# Substitutions in a minibinder against a Sporichthya antibiotic biosynthesis monooxygenase

The target was an antibiotic biosynthesis monooxygenase from Sporichthya.

Target sequence: MAVTEKAELQVAEDKADEFEDVLTKAADLVLVPGGCRSLQVGRGIERPNVFLLTVSWDSVEHHNTWRETPAFAEFVGLIKEYLTGPTGMEHFGPLLDR

Starting binder sequence: SYKAFFKALKRRFMNAVREVFEEEGEEVTENTADNLFWWFMYDFYAENGEEADDLESAIALFAELSGEDLEDLIEDSARDIVRLYLEQRRRR

A model of the two together, with the target as the first chain:
């Protein structure tokens, strides 16, 4: 079953503009073959140092397998230093898509 | 194989995470514990750079630690990571 992943990425306030550029360039690593169906990236309006990744995967297992790949390690290597700490990640099943 | 070591490592770390959540009086889902395990792995990749740039190479480095050193790393890391996670959630 396809799933939607939601992840909130929090960075230091004085690094948020820089991180926007870094994240948008790193996003291609998520989109490589074997990665995901689709990716949306957003930046918080009320919290400008928080970024939202919304990722569509073929399944939770597909996402977990992708985490074991070099592409994922590279993605993490580009963004990890900006993150202020771990964030929870959740998966949602499809309900309505218009 | 490194995959068997990885599965055992992940199980041990997630158990340590659950214990810290219990100490803090908080509930944890399996998905959250799994995500915090990967945060631990990401820290490890960042600290060990070129020697650990994929899962297999990272596991090889873990396997070089003594059992006591590995256990200490797991327990200390799980405690630090969970406490940081809870602090960030409480500020939202």
């Amino acid at each position: 079953m396809a799933v939607t992943e939601k992840a909130e990425l929090q960075v230091a306030e004085d690094k948020a503009d820089e991180f926007e550029d870094v994240l948008t360039k790193a996003a291609d690593l998520v989109l490589v073959p074997g990665g995901c169906r689709s990716l949306q990236v957003g930046r918080g309006i009320e919290r400008p140092n928080v970024f939202l990744l919304t990722v569509s995967w073929d399944s939770v297992e597909h996402h977990n397998t992708w985490r074991e790949t070099p592409a994922f390690a590279e993605f993490v290597g580009l963004i990890k230093e900006y993150l202020t700490g771990p964030t929870g990640m959740e998966h949602f099943g499809p309900l309505l898509d218009r | 194989s490194y995959k068997a070591f990885f599965k055992a490592l992940k199980r041990r770390f997630m158990n340590a995470v659950r214990e810290v959540f219990e100490e803090e009086g908080e509930e944890v889902t399996e998905n959250t514990a799994d995500n915090l395990f990967w945060w631990f792995m990401y820290d490890f990749y960042a600290e060990n750079g070129e020697e650990a740039d994929d899962l297999e190479s990272a596991i090889a480095l873990f396997a070089e630690l003594s059992g006591e050193d590995l256990e200490d790393l797991i327990e200390d890391s799980a405690r630090d990571i969970v406490r940081l996670y809870l602090e960030q959630r409480r500020r939202r």

All structures and outcomes were computed rather than measured, with each comparison decided by a structure prediction model's score for the interface.

## 1. F6E

The substitution F6E, in helix 1 of the binder, weakened predicted binding relative to the starting design. It exchanged an aromatic ring for a carboxylate, but neither sequence could be placed reliably on the target, so no contact explained the decline. The starting design remained the baseline.

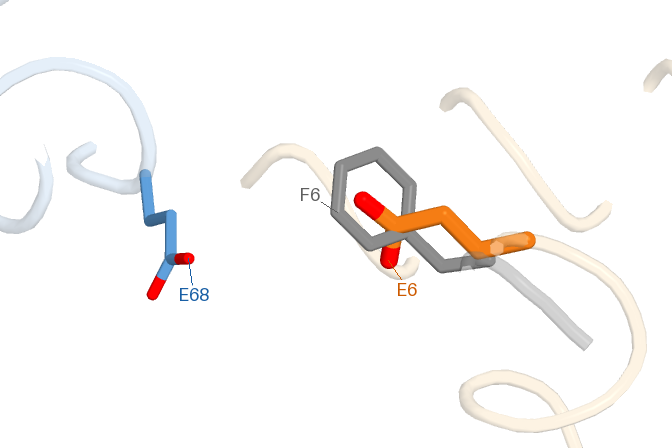
Binder substitution F6E with target E68, showing the old side chain in gray, the new one in orange and the target residue in blue. Here and below, any dashes link polar atoms that lie close in one sampled model; the discussion ignores those that don't recur across predictions.

## 2. D43Q

The design carrying D43Q, in binder helix 2, was inferior by the score. A negative charge gave way to a longer, neutral amide. With the binding mode uncertain both before and after, the cause could not be traced, and the aspartate was retained.

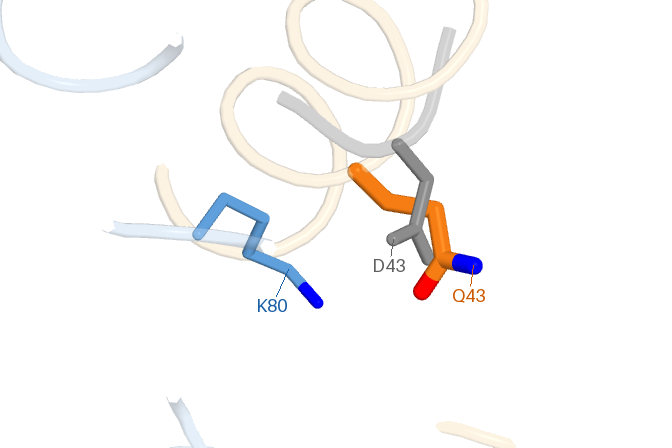
Binder substitution D43Q with target K80.

## 3. L36R

L36R, also in binder helix 2, was expected to reduce affinity. Arginine introduced a long, charged side chain in place of a hydrophobic one, but again there was no dependable complex to interpret. The substitution was discarded.

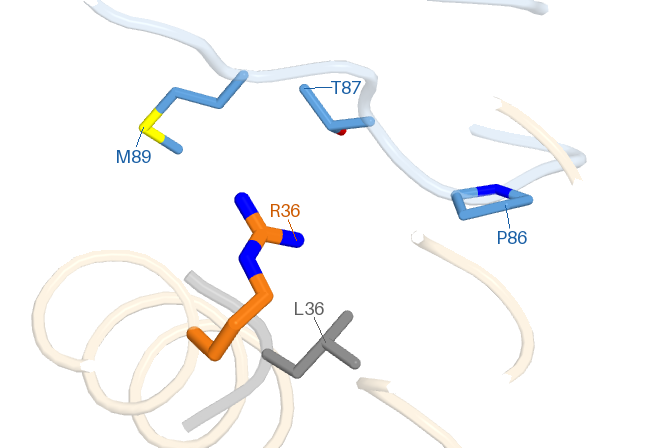
Binder substitution L36R with target P86, T87 and M89.

## 4. D53K

Predicted binding was much stronger with D53K, in the loop between binder helices 2 and 3. The binder now adopted a defined position, in which its K53 only grazed target T69, P70 and A73. Such light contact did not account for so large a gain. Reversing the charge may have eased repulsion between the acidic binder loop and target E68, although no salt bridge from the lysine was seen. This design became the baseline.

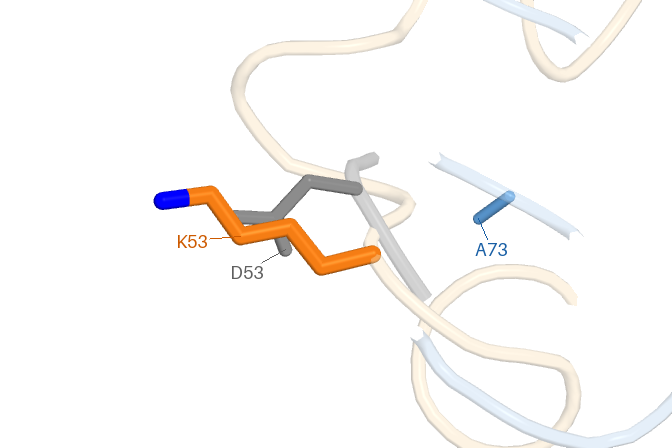
Binder substitution D53K with target A73.

## 5. Y42M and F44V

Together, Y42M and F44V in binder helix 2 were expected to enhance affinity. Binder Y42 had rested against target F72, V76 and K80, and methionine kept the latter two contacts. Binder position 44 made no persistent contact as either phenylalanine or valine. Elsewhere, binder Y45 gained packing against target V76, while binder Q88 gained contact with target G85 and lost its hydrogen bond to the backbone of target T84.

A slimmer, flexible methionine may have let helix 2 settle better against the target helix, but neither substitution was tested alone, so the gain could be assigned only to the pair. Both were carried forward.

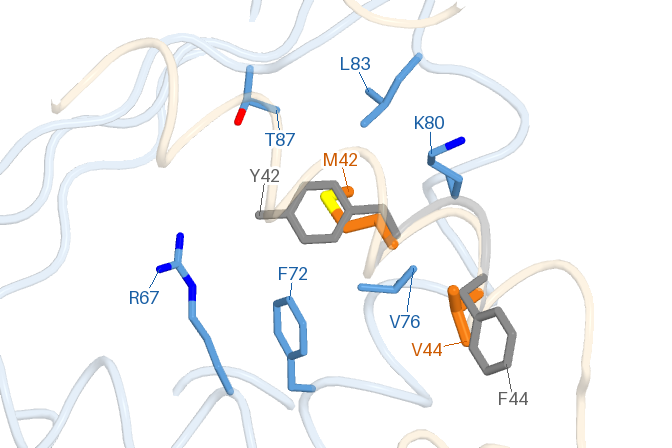
Binder substitutions Y42M and F44V with target R67, F72, V76, K80, L83 and T87.

## 6. A8G and W39F

Combining A8G in binder helix 1 with W39F in helix 2 left predicted binding essentially unchanged. Binder position 8 had no lasting contact with the target in either form. At binder position 39, phenylalanine met the same target residues as tryptophan had: K80, L83, G85 and P86. The smaller ring appeared adequate, although opposing effects of the two substitutions could not be excluded from this design alone. Neither was adopted.

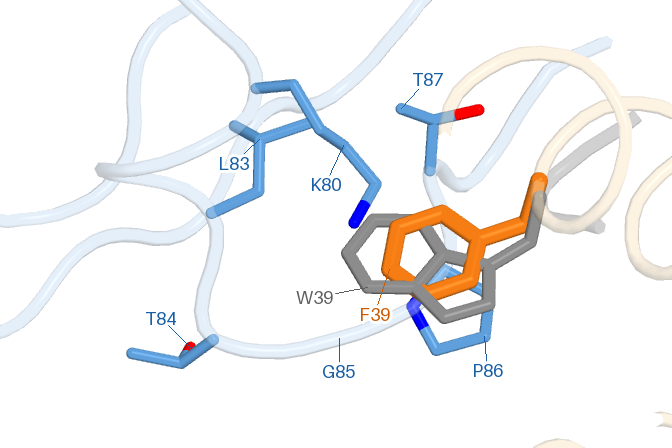
Binder substitution W39F from design 6, with target K80 and L83 through T87.

## 7. W39F

On its own, W39F was comparable to the baseline by the score. The ring again lay against target K80, L83, G85 and P86, and binder Q88 picked up a contact with target Q10. This patch, where the target helix gave way to a loop, seemed to accept either aromatic face without requiring the extra area or the NH group of the indole. The baseline kept its tryptophan.

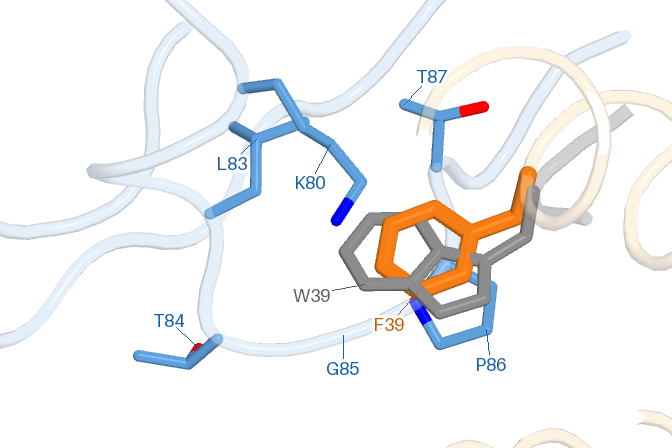
Binder substitution W39F from design 7, with target K80 and L83 through T87.

## 8. L36A

L36A in binder helix 2 was expected to have little effect on affinity. Shortening the leucine removed its contact with target P86. Binder L84 and Q88 also lost contact with target G85, while the glutamine formed a hydrogen bond to the backbone of target P86. Either the leucine contributed little or the new bond offset the lost packing. The baseline was unchanged.

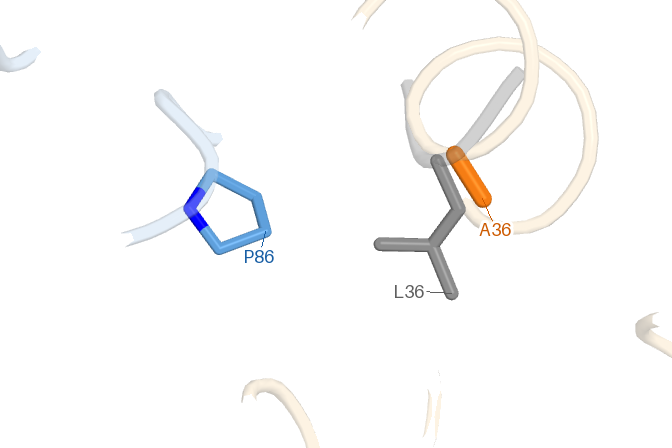
Binder substitution L36A with target P86.

## 9. W38V

Predicted binding became weaker with W38V in binder helix 2. The tryptophan had lain against target R67 and F72, whereas valine kept the arginine contact and touched target M89 in place of F72. A broad indole can pair with both an arginine side chain and another aromatic ring, and the short, branched valine probably could not span the two. Its lower helix propensity may also have contributed. Binder W38 was retained.

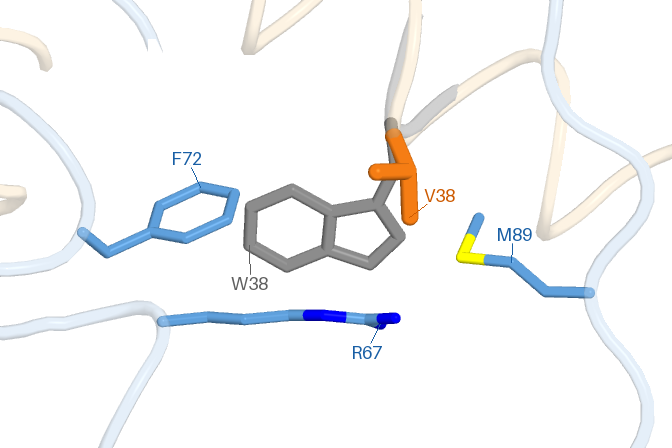
Binder substitution W38V with target R67, F72 and M89.

## 10. L36M

The score did not meaningfully separate L36M from the baseline. Methionine only brushed target P86, against which the leucine had packed. Binder W39 gained contact with target T84, and binder Q88 exchanged its contact with target G85 for a hydrogen bond to the backbone of target T84. Taken with the alanine result, this suggested that close packing at binder position 36 was dispensable, although arginine had been unfavorable in the starting design. Leucine stayed in place.

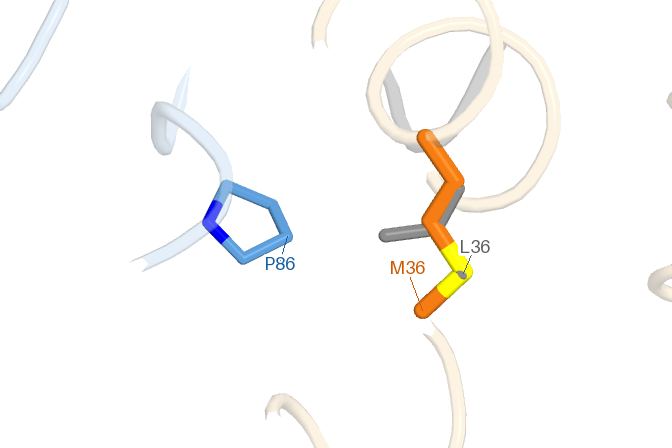
Binder substitution L36M with target P86.

## 11. M42D

M42D in binder helix 2 was expected to reduce affinity sharply. Methionine had covered target V76 and K80, and with aspartate the binder no longer had a reliable placement. Tyrosine and methionine had both offered substantial nonpolar surface here. A short carboxylate would be costly to bury against valine, and the nearby target lysine apparently did not compensate. The substitution was rejected.

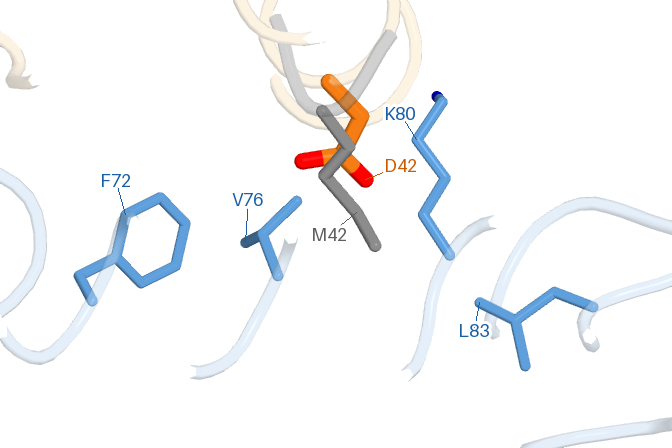
Binder substitution M42D with target F72, V76, K80 and L83.

## 12. L55D

The design with L55D, in binder helix 3, was far inferior by the score. Binder L55 had packed against target E68 and shared a backbone-to-backbone hydrogen bond with it. Aspartate still touched the glutamate, but lost that bond and brought two negative charges close together. The contact between binder D54 and target P70 also disappeared. Repulsion plausibly displaced this segment of the binder, and leucine was kept.

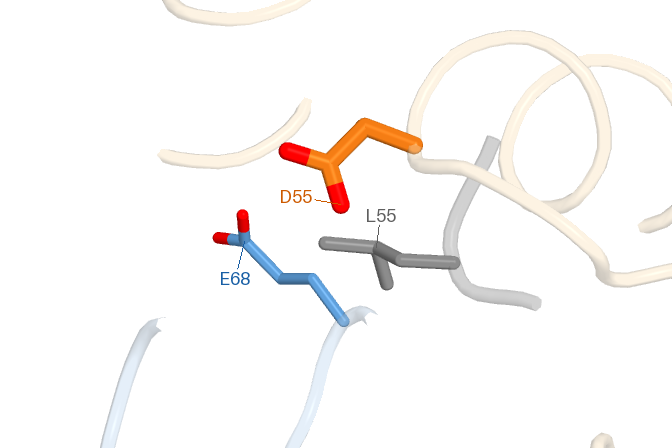
Binder substitution L55D with target E68.

## 13. N31D

N31D in binder helix 2 gave weaker predicted binding. The asparagine had formed a hydrogen bond to the backbone of target M89, in a strand, whereas aspartate made no consistent contact. The two side chains are similar in size, but the amide can donate a hydrogen bond and the carboxylate cannot. Loss of that donor was the likely cause, perhaps compounded by the charge of neighboring target E90. The baseline retained N31.

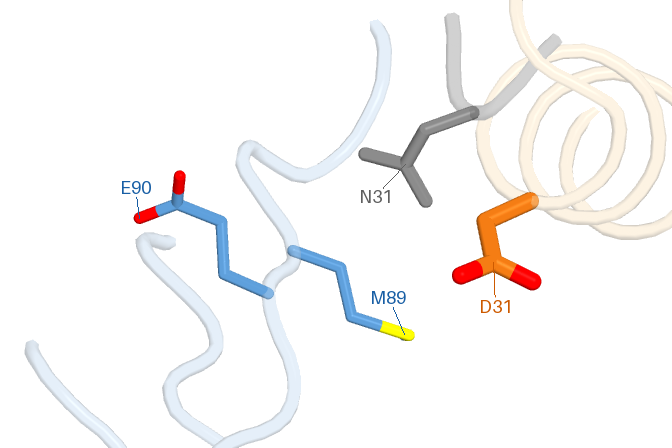
Binder substitution N31D with target M89 and E90.

## 14. D54L

Predicted binding was much weaker after D54L, in the binder loop preceding helix 3. Leucine contacted target P70 just as aspartate had, but the adjacent binder L55 lost its backbone hydrogen bond with target E68. Aspartate often caps the start of a helix, so it may have held this backbone in a suitable geometry, a role that leucine could not fill. The substitution was not carried forward.

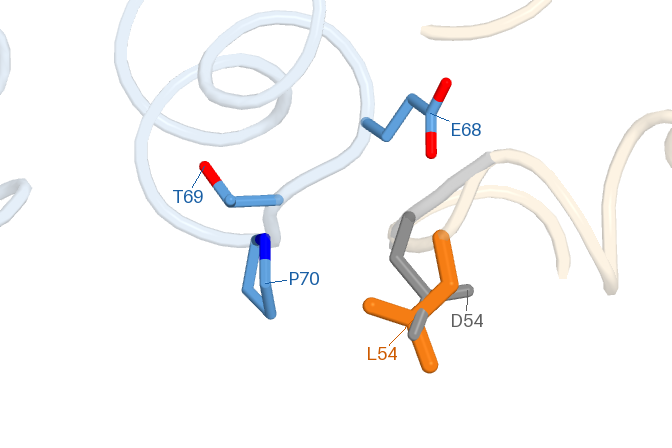
Binder substitution D54L with target E68, T69 and P70.

## 15. L55F

L55F in binder helix 3 was expected to reduce affinity. Phenylalanine preserved packing against target E68 but not the backbone hydrogen bond, possibly because the bulkier ring held the main chains apart. The penalty was smaller than for L55D, consistent with both variants losing the bond and only aspartate adding charge repulsion. Leucine again remained in the baseline.

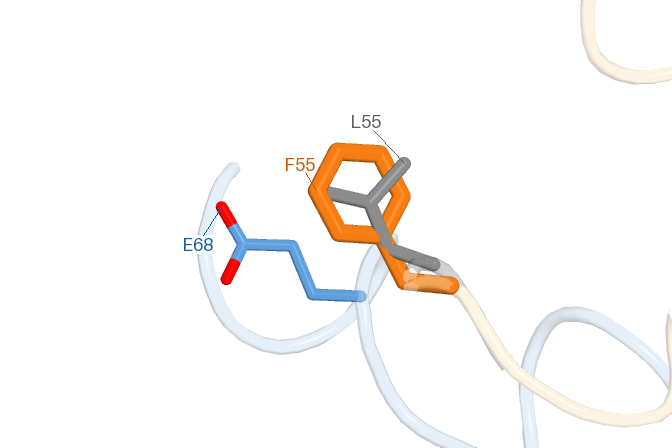
Binder substitution L55F with target E68.

## 16. Y45I

The design with Y45I, in binder helix 2, was superior by the score. Isoleucine maintained the tyrosine's contacts with target F72, A73 and V76 while giving up its hydrogen bond to the backbone of target R67. New hydrogen bonds appeared from binder Y2 to target E68 and from binder Q88 to the backbone of target T84. A compact aliphatic side chain suited this nonpolar face of the target helix, and may have allowed a small shift that favored the bonds elsewhere. This design became the baseline.

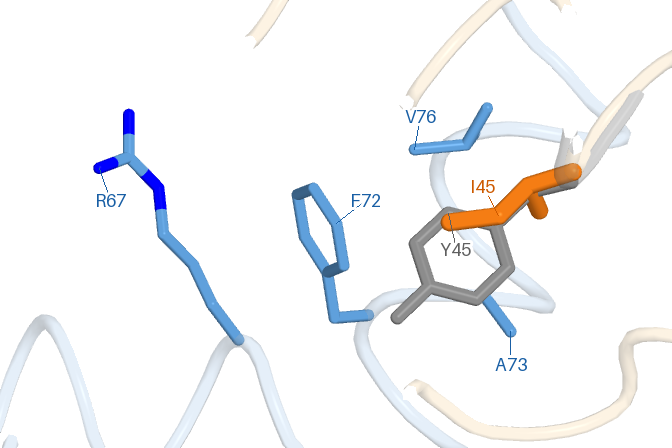
Binder substitution Y45I with target R67, F72, A73 and V76.

## 17. W39M and D54M

Pairing W39M in binder helix 2 with D54M in the following loop made predicted binding far weaker. In the baseline, binder W39 had contacted target K80, L83, G85 and P86, and binder D54 had contacted target P70. The double variant yielded no trustworthy arrangement of the two chains. The D54L result made loss of the aspartate a plausible cause, but its effect could not be separated from removal of the aromatic ring. Both substitutions were discarded.

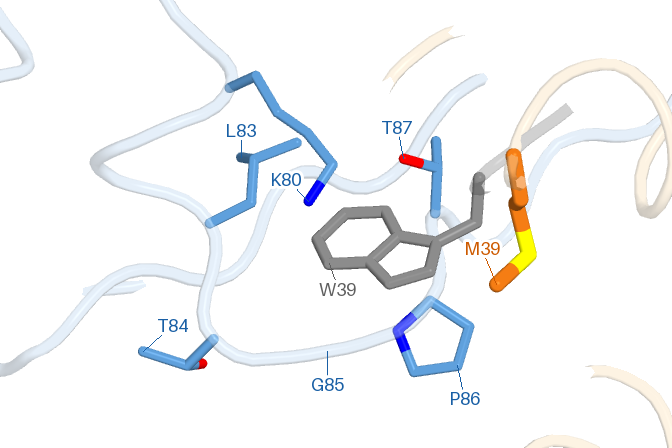
Binder substitution W39M with target K80 and L83 through T87.

## Final design and target preferences

Design 16 was the best overall, carrying D53K, Y42M, F44V and Y45I. Its predicted binding was much stronger than that of the starting design, and its interface was modelled with confidence.

Final binder sequence: SYKAFFKALKRRFMNAVREVFEEEGEEVTENTADNLFWWFMMDVIAENGEEAKDLESAIALFAELSGEDLEDLIEDSARDIVRLYLEQRRRR

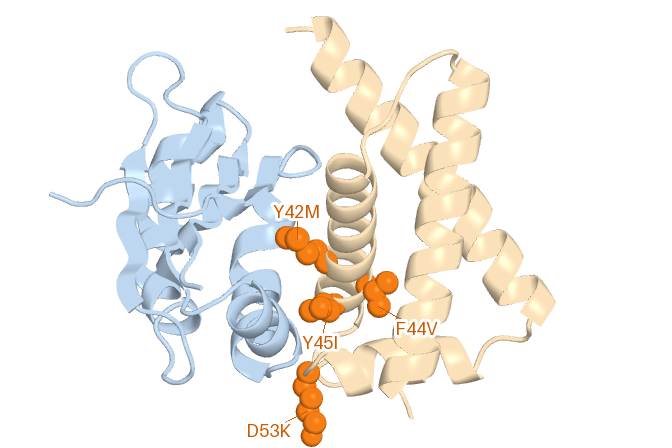
The final complex, with the target in pale blue, the binder in pale orange and side chains that differ from the start as orange spheres.

The predictions favored a binder whose helix 2 laid nonpolar side chains along target F72, A73, V76 and K80 and the adjoining loop. On the binder, tryptophan was preferred to valine at position 38, and either tryptophan or phenylalanine served at 39. Methionine was favored at 42, in combination with V44, and isoleucine at 45. Binder position 36 tolerated alanine and methionine as well as leucine.

Polar contacts surrounded this core in the final model. Binder N31 and N35 formed hydrogen bonds to the backbone of target M89, and binder Q88 to that of target T84. Binder D43 formed a salt bridge with target K80. Target E68 engaged binder Y2 through a hydrogen bond, binder K3 through a salt bridge and binder L55 through the backbone. Every design that lost this backbone bond had weaker predicted binding, and the favored binder sequence around it was K53, D54 and L55. The lysine brought the largest predicted gain despite little direct contact.

The predictions disfavored aspartate at binder positions 31, 42, 53 and 55, leucine at 54 and phenylalanine at 55. F6E, D43Q and L36R were also unfavorable, though tested only before a binding mode had emerged. Overall, they favored aromatic and aliphatic packing at the center, amide side chains toward the target strand, and a preserved binder backbone geometry beside target E68, with no acidic side chain directly against that glutamate.